Designing a minibinder for a Mutator family transposase

A phenylalanine stands out at the chosen site on the target, a Mutator family transposase from Catellatospora, possibly represented here by a single domain. Its ring projects from a helix and meets the first helix of an 85-residue minibinder, whose second helix lies along the neighbouring surface.

Target sequence: MYVTADHALCLIDQAVATGGGTAHDAGSLRSAIREAFASNAPVEHIATRARTSIHDVLTVVNEMYAGRADH

Starting binder: MSEEEEEEEEEELEELEEELRFLRNALRNLKELKEFFDRYEKQGGPPGPGEDPEEIKIIKKMLSEIIRRLKKAIRKVERKIRRLR

Folding the sequences together gives this model.
């Protein structure tokens, strides 16, 4: 499946726009971050769009490869 | 071998090759980010407002771990591709 980094960053924008203080909205943002990284968006751009730190983005990326990522 | 099984095997191979390309690009991207922080530290300062030297050390440590995991994942995908050949 081909998805551009610009498209994936728009998904982050949508998650931020709908986001608030609920756990559901936080989960949607994490999913959008994973999608953006999977589309090769630069980590710096992901952090800026998500209004979060590079550390937080890397935590999400690390989780992608920690669980069953070895398979 | 049926045509359905052959088509499924070819689709699986294409998916693995696409994943391999993604993993290699992700590895390059993260190595470049780590190199950026390495250069910033040589200049003797934090990257900017809201970041401190200890946070940069944590970031570099995480980058190293993710890079190691990516290299491992690449080897596993390469082995899967070899088995399908």
């Amino acid at each position: 499946m081909y998805v551009t980094a610009d498209h994936a960053l728009c998904l982050i924008d949508q998650a931020v726009a709908t986001g608030g203080g609920t756990a559901h909205d936080a989960g949607s943002l994490r999913s959008a971050i994973r999608e953006a990284f999977a589309s090769n968006a630069p980590v710096e751009h992901i952090a800026t769009r998500a209004r979060t730190s590079i550390h937080d983005v890397l935590t999400v990326v690390n989780e992608m490869y920690a669980g069953r990522a070895d398979h | 071998m049926s045509e359905e099984e052959e088509e499924e095997e070819e689709e699986e191979l294409e998916e693995l090759e696409e994943e391999l390309r993604f993993l290699r690009n992700a590895l390059r991207n993260l190595k470049e980010l780590k190199e950026f922080f390495d250069r910033y530290e040589k200049q003797g300062g934090p990257p900017g407002p809201g970041e401190d030297p200890e946070e940069i050390k944590i970031i570099k440590k995480m980058l190293s771990e993710i890079i190691r995991r990516l290299k491992k994942a690449i080897r596993k995908v390469e082995r899967k591709i070899r088995r399908l050949r």

Every structure and effect described here is computed rather than measured. Each candidate is compared with the parent sequence, meaning the best design so far, and its substitutions are carried forward only where stated. Residues belong to the binder unless marked as the target's.

1. Problem: This candidate carries E18->D, A26->I and I59->V. In the first helix, E18 grazes target M1 and A26 rests on target F37; in the second, I59 meets target I54 and H55. Is it a worse binder than the parent sequence? Solution: Yes, it is predicted to bind worse. No reliable bound arrangement emerges. Isoleucine may crowd target F37, but the three substitutions cannot be separated.

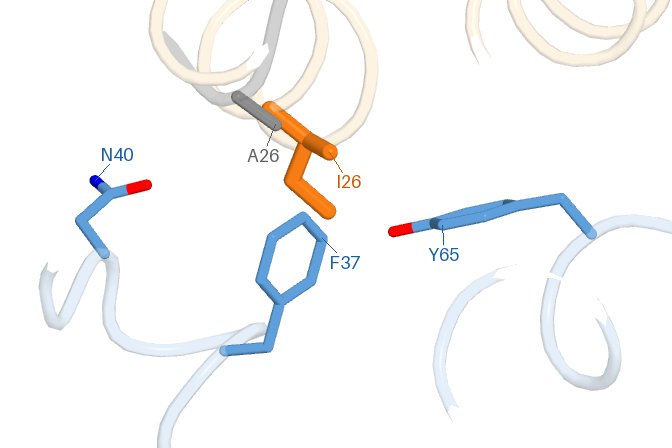
A26->I beside target F37, N40 and Y65, with the old side chain gray, the new one orange and target residues blue. In every panel, a dashed line is a polar contact in that particular model; the discussion ignores those that don't recur across predictions.

2. Problem: N29->Q lengthens a first-helix residue that only brushes target N40, A41 and P42. I66->T changes a second-helix residue lying against target L58, V61 and N62. Which binds more strongly, candidate or parent? Solution: The candidate is predicted to be far stronger and becomes the parent sequence. Q29 hydrogen-bonds to the backbone of target A41 and V43 and rests on target P42. T66 keeps contact with target V61 and hydrogen-bonds to target N62, while E18, E19 and F22 now reach target Y2. Glutamine's extra length and threonine's hydroxyl may both help satisfy polar groups.

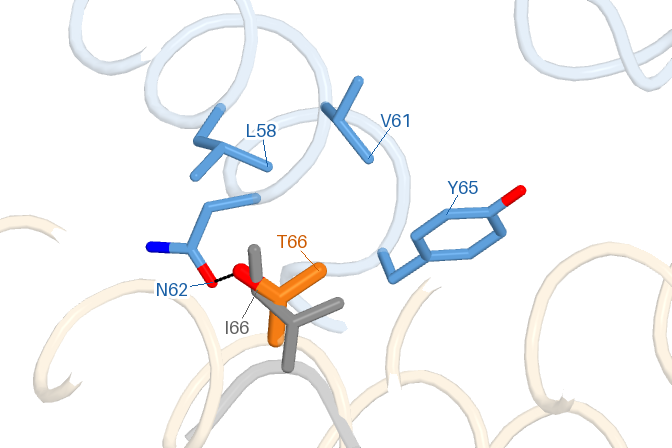
I66->T with target L58, V61, N62 and Y65.

3. Problem: Q29 bonds to the target backbone, while E65 hardly reaches target N62. Would binding be better or worse after Q29->L and E65->S? Solution: Far worse, according to the prediction. The binder cannot be placed with confidence. Leucine has no side-chain amide to bond with the backbone, which is a plausible cause, although position 65 changes too.

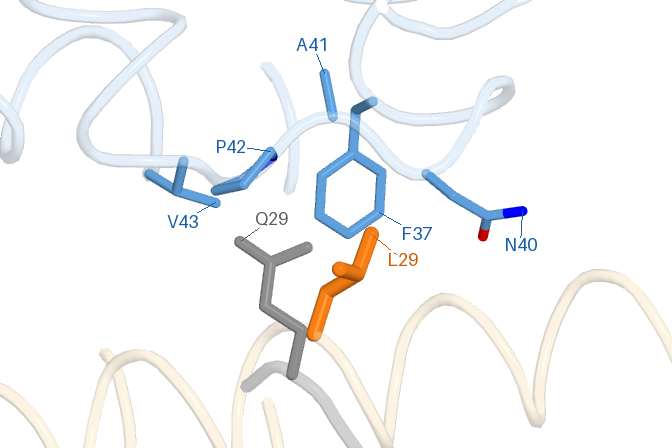
Q29->L with target F37, N40, A41, P42 and V43.

4. Problem: F22 lies against target Y2, S39 and N40, L30 covers target F37, and E65 skims target N62. What is the expected effect of F22->I, L30->I and E65->A? Solution: They are expected to diminish binding. I30 and A65 keep similar contacts, but I22 merely grazes target A38. E18 and E19 leave target Y2, and N25 loses its hydrogen bond to target N40. The ring at 22 seems to support this whole patch.

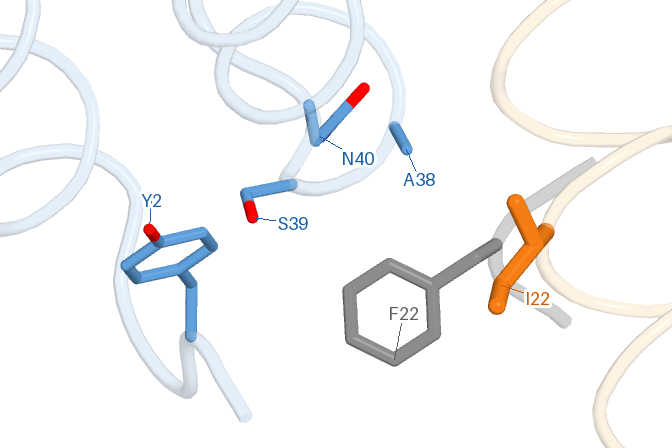
F22->I with target Y2, A38, S39 and N40.

5. Problem: N25 hydrogen-bonds to target N40, L30 meets target F37, and L70 leans on target Y65. How do N25->S, L30->V and L70->F affect binding? Solution: Very unfavourably: predicted binding suffers greatly. There is no dependable complex to inspect. The shorter side chains may leave gaps, or the new ring may crowd target Y65.

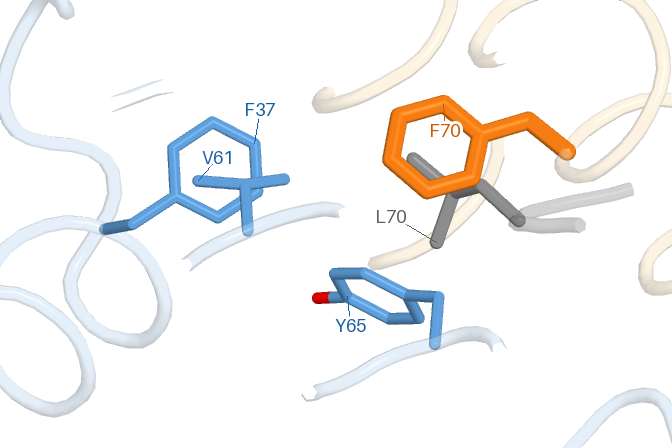
L70->F with target F37, V61 and Y65.

6. Problem: E18 touches target Y2, E65 brushes target N62, and R69 hydrogen-bonds to target N62 while lying along target Y65 and A66. Is the binder worse after E18->R, E65->Q and R69->Y? Solution: No, it is predicted to bind about the same, and the parent stays. R18 makes no lasting contact, Q65 bonds to target N62, and Y69 covers target Y65, A66 and A69. Elsewhere, E19 forms a salt bridge with target R68, L33 reaches target L58, and E55 bonds to target H55. Gains and losses may cancel.

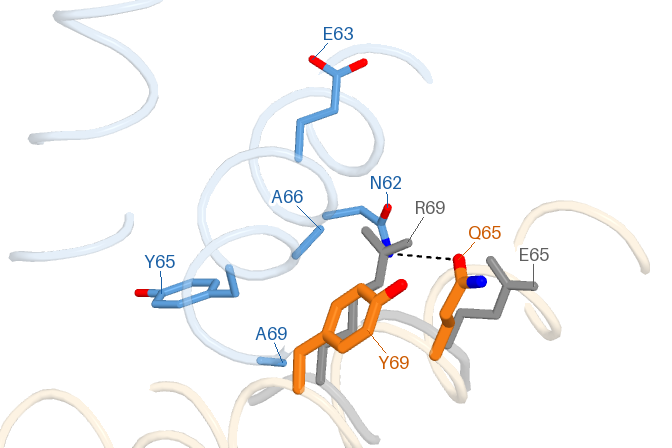
R69->Y and E65->Q with target N62, E63, Y65, A66 and A69.

7. Problem: E55->K changes a residue without a stable target partner, and T66->D changes one that touches target V61 and bonds to target N62. Does the candidate or the parent bind more strongly? Solution: The parent, by a wide computed margin. The candidate finds no convincing placement. Aspartate probably pays a price for bringing a charge beside the nonpolar target V61, though K55 may contribute.

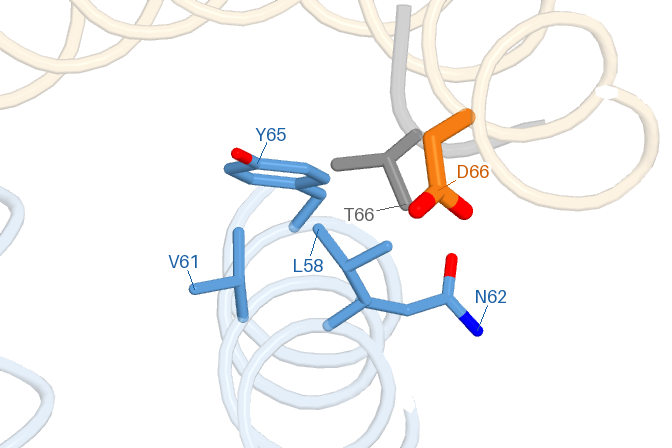
T66->D with target L58, V61, N62 and Y65.

8. Problem: L33 in the first helix sits against target V43, and I58 in the second sits against target H55. Would the binder bind better or worse after L33->F and I58->S? Solution: Much worse, the prediction suggests. The bound position is uncertain. Phenylalanine may be too bulky beside target V43, and serine offers target H55 little nonpolar surface.

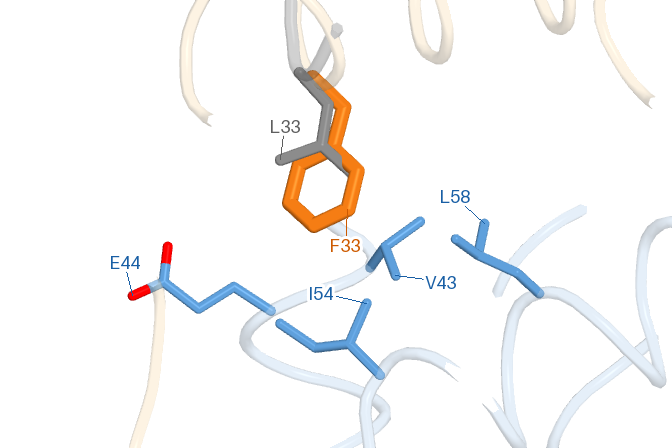
L33->F with target V43, E44, I54 and L58.

9. Problem: E19 and F22 both contact target Y2, F22 also meets target S39 and N40, and L33 touches target V43. What should we expect from E19->L, F22->W and L33->A? Solution: Binding is expected to fall sharply. No trustworthy interface is modelled. Tryptophan might overfill the space at 22, while alanine might leave a hollow at 33.

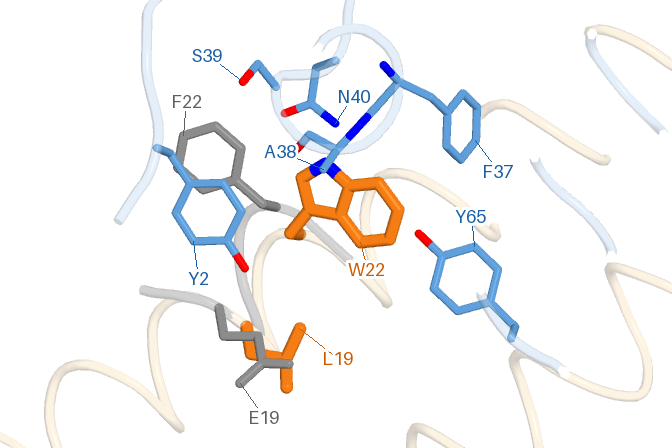
F22->W and E19->L, overlaid on the parent's pose, with target Y2, F37, A38, S39, N40 and Y65.

10. Problem: E19 touches target Y2, F22 meets target Y2, S39 and N40, and R69 bonds to target N62. Characterise the effect of E19->D, F22->Y and R69->N. Solution: Favourable: predicted binding improves, and this candidate becomes the parent sequence. D19 hydrogen-bonds to target Y2 and forms a salt bridge with target R68. Y22 preserves the ring's contacts, and N69 gives up target N62 but lies against target Y65, A66 and A69. L23 and K72 gain contact with target R68 and A69, respectively. The shorter acid at 19 may be better positioned, but no substitution can take sole credit.

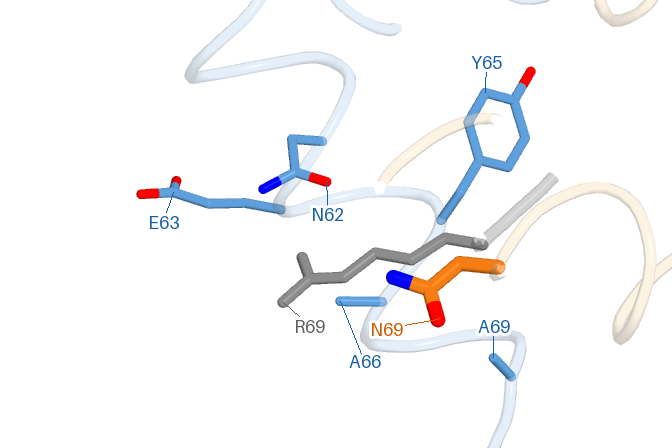
R69->N with target N62, E63, Y65, A66 and A69.

11. Problem: E18 contacts target Y2, M62 spans target H55, L58, T59 and N62, and A73 just reaches target R68. Is the binder worse after E18->F, M62->D and A73->S? Solution: Yes, predicted binding is far worse. The complex is too uncertain to read contacts from. A short, charged aspartate may be unable to stretch along the target helix as methionine does, though the other substitutions could also matter.

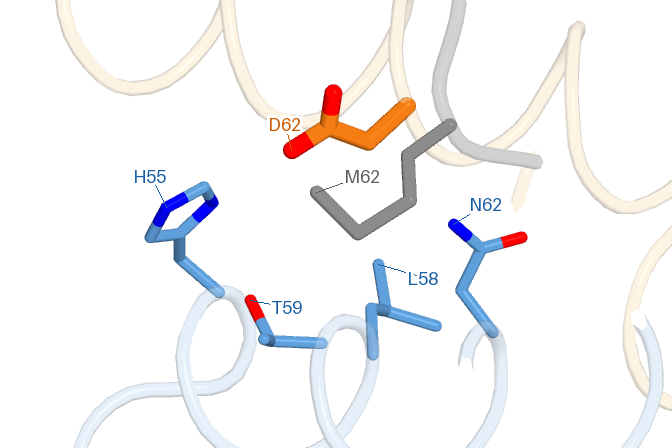
M62->D with target H55, L58, T59 and N62.

12. Problem: L23 rests on target Y65 and R68, T66 bonds to target N62, and L70 meets target Y65. How does a candidate with L23->K, T66->E and L70->V rank against the parent? Solution: The parent is predicted to bind far more strongly. K23 only skims target Y2, E66 touches target V61 and N62 without hydrogen bonds, and V70 stays on target Y65. D19 loses its salt bridge. An acid again seems ill suited to 66, and lost packing at 23 may add to the cost.

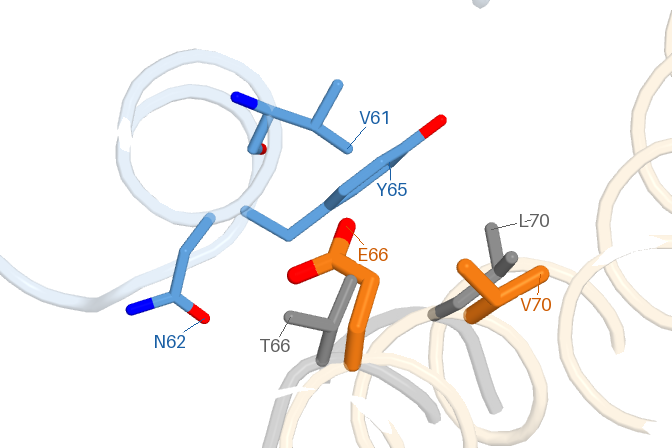
T66->E and L70->V with target V61, N62 and Y65.

13. Problem: L30 covers target F37, L33 meets target V43 and L58, and L70 touches target Y65. Is binding better or worse after L30->E, L33->R and L70->Y? Solution: Far worse, as modelled. No credible binding arrangement appears. Charges at 30 and 33 would have to shed water against a nonpolar surface, a likely penalty, and the ring at 70 may also fit poorly.

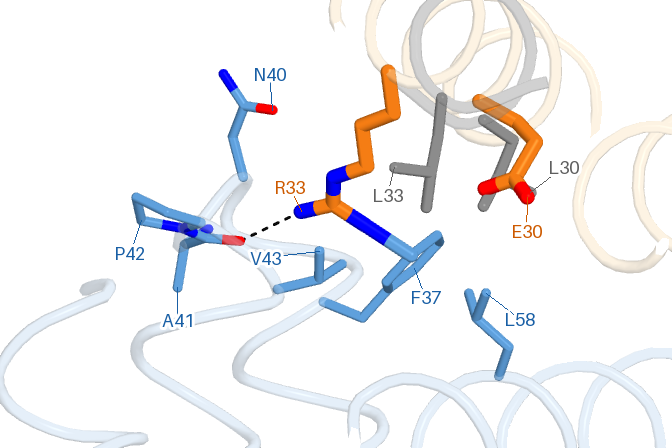
L33->R and L30->E with target F37, N40, A41, P42, V43 and L58.

14. Problem: Y22 nestles against target Y2, S39 and N40, and E65 grazes target N62. In short, what should Y22->V and E65->R do? Solution: They are expected to diminish binding greatly. R65 settles against target N62, but V22 only brushes target A38. D19 leaves target Y2, and N25 loses its bond to target N40. The resemblance to candidate 4 suggests that a branched aliphatic side chain cannot replace the ring.

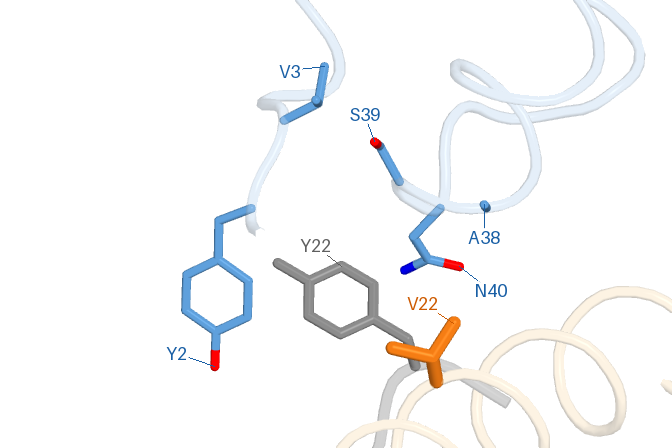
Y22->V with target Y2, V3, A38, S39 and N40.

15. Problem: D19 bonds to target Y2 and pairs with target R68, while N69 lies on target Y65, A66 and A69. Characterise the effect of D19->N and N69->E. Solution: Unfavourable: computed binding suffers. N19 keeps the hydrogen bond but lacks the salt bridge. E69 and K72 lose target A69, and L23 loses target R68. Removing the charge at 19 may loosen this end of the interface, although E69 could share responsibility.

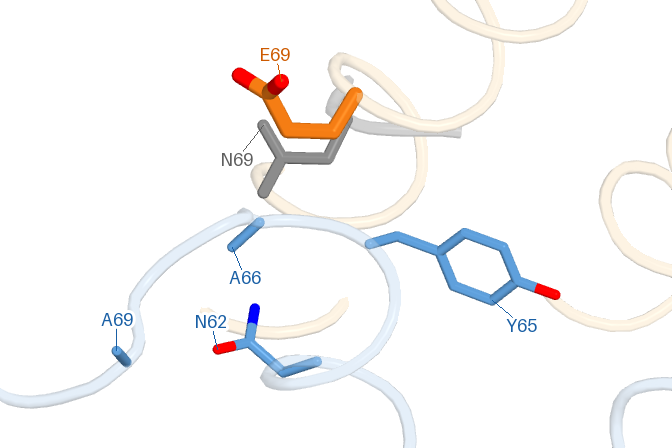
N69->E with target N62, Y65, A66 and A69.

16. Problem: Y22 contacts target Y2, S39 and N40, and K76, late in the second helix, bonds to the backbone of target R68. Do Y22->L and K76->N make a worse binder? Solution: Yes, it is predicted to bind worse. N76 keeps that bond and adds one to target H71. L22 retains a backbone hydrogen bond with target N40 but loses the ring's packing, and D19 parts from target Y2. These losses probably outweigh the added bond.

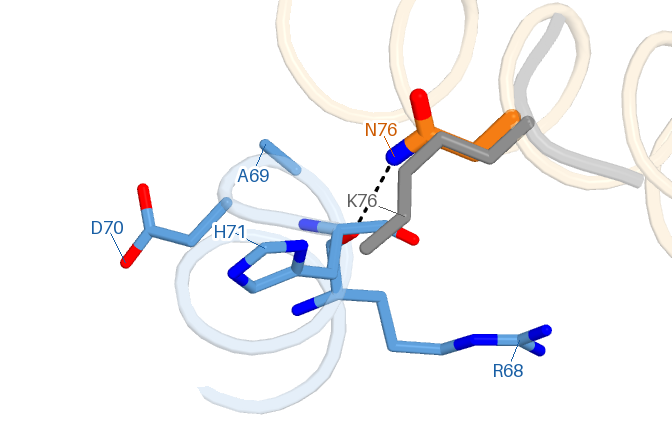
K76->N with target R68, A69, D70 and H71.

17. Problem: Y22 sits against target Y2, S39 and N40, L33 meets target V43 and L58, and E55 scarcely reaches target H55. Which is stronger, the parent or a candidate with Y22->Q, L33->F and E55->Q? Solution: The parent is far stronger in the prediction. Neither glutamine holds a contact, and F33 trades target L58 for target I54. D19 and N25 lose their bonds to target Y2 and N40, again pointing to the missing ring at 22, although F33 may also hurt.

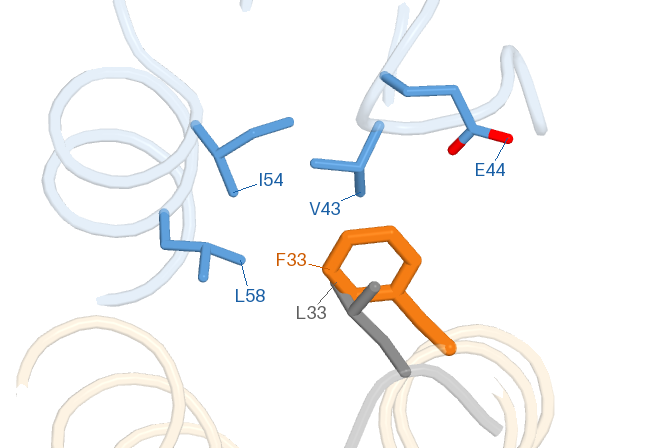
L33->F with target V43, E44, I54 and L58.

18. Problem: N25 bonds to target N40, M62 spans target H55, L58, T59 and N62, and N69 meets target Y65, A66 and A69. Would binding be better or worse after N25->A, M62->E and N69->H? Solution: Neither; predicted binding is similar, and the parent stays. A25 loses the bond, and H69 keeps the same partners. E62 hydrogen-bonds to target H55 and T59 while still lying along target L58 and N62. Glutamate may have the reach that aspartate lacks, and its bonds may offset the loss at 25.

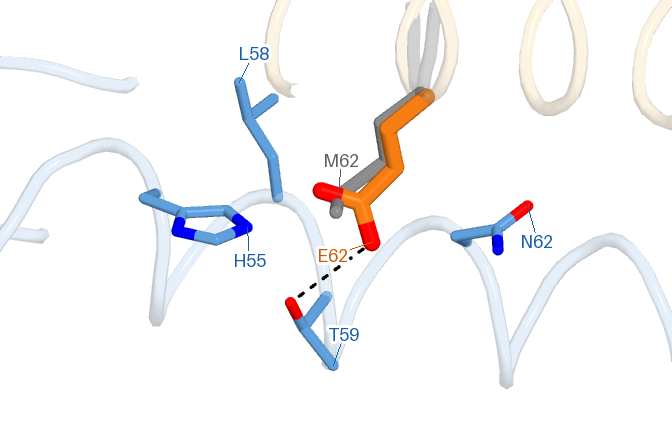
M62->E with target H55, L58, T59 and N62.

19. Problem: E18 and Y22 both touch target Y2, and Y22 also meets target S39 and N40. What is the expected effect of E18->A and Y22->E? Solution: Binding is expected to weaken. A18 has no stable partner, while E22 shifts to target A38 and hydrogen-bonds to target Y65. Some contacts form elsewhere, but D19 and N25 lose their bonds to target Y2 and N40. The new contacts apparently cannot make up for the ring.

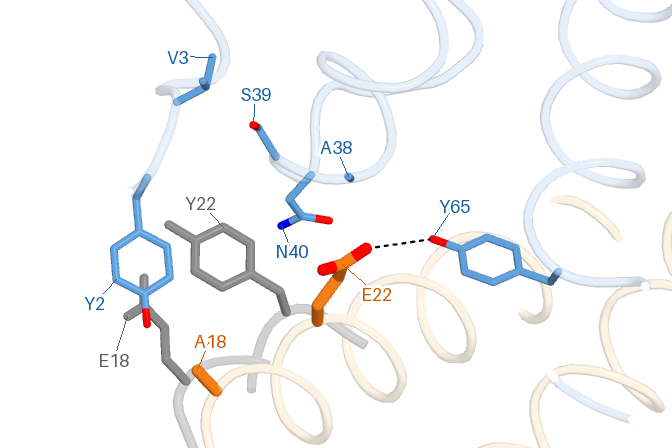
Y22->E and E18->A with target Y2, V3, A38, S39, N40 and Y65.

The best design overall is candidate 10, which carries E19->D, F22->Y, N29->Q, I66->T and R69->N relative to the start. It is predicted to bind far better than the starting binder, and its interface is modelled with confidence.

Final binder: MSEEEEEEEEEELEELEEDLRYLRNALRQLKELKEFFDRYEKQGGPPGPGEDPEEIKIIKKMLSETIRNLKKAIRKVERKIRRLR

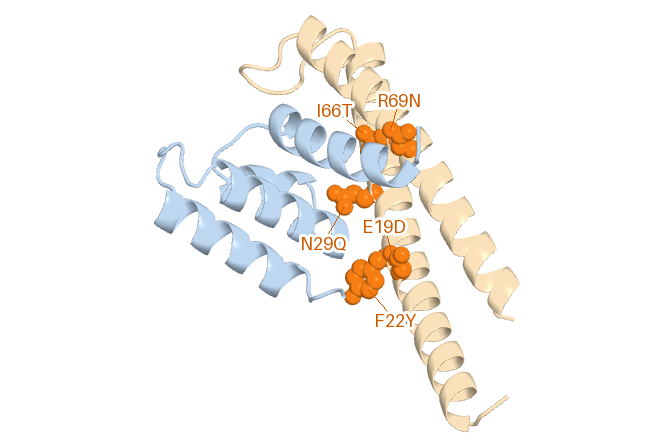
The whole final complex, with the target pale blue, the binder pale orange and the side chains that differ from the start as orange spheres.

For this target, the predictions favour a nonpolar centre bordered by well-placed polar groups. On the first helix, they favour tyrosine or phenylalanine at 22 against target Y2, S39 and N40, aspartate at 19 near target Y2 and R68, and glutamine at 29 to reach the backbone of target A41 and V43. A small A26 and leucines at 23, 30, 33, 63 and 70 cover the surface formed by target F37, V43, L58 and Y65.

On the second helix, they favour threonine at 66, which can both touch target V61 and hydrogen-bond to target N62. Position 62 appears to need length, as supplied by methionine or glutamate. Position 69 seems more permissive, accommodating asparagine, histidine, arginine or tyrosine.

The predictions argue against aliphatic residues, glutamine, glutamate or tryptophan at 22, leucine at 29, aspartate at 62, acids at 66, and charges or large size changes among the leucines tested. Because every candidate combines substitutions, these preferences are inferences, and the best supported is the single aromatic ring at 22.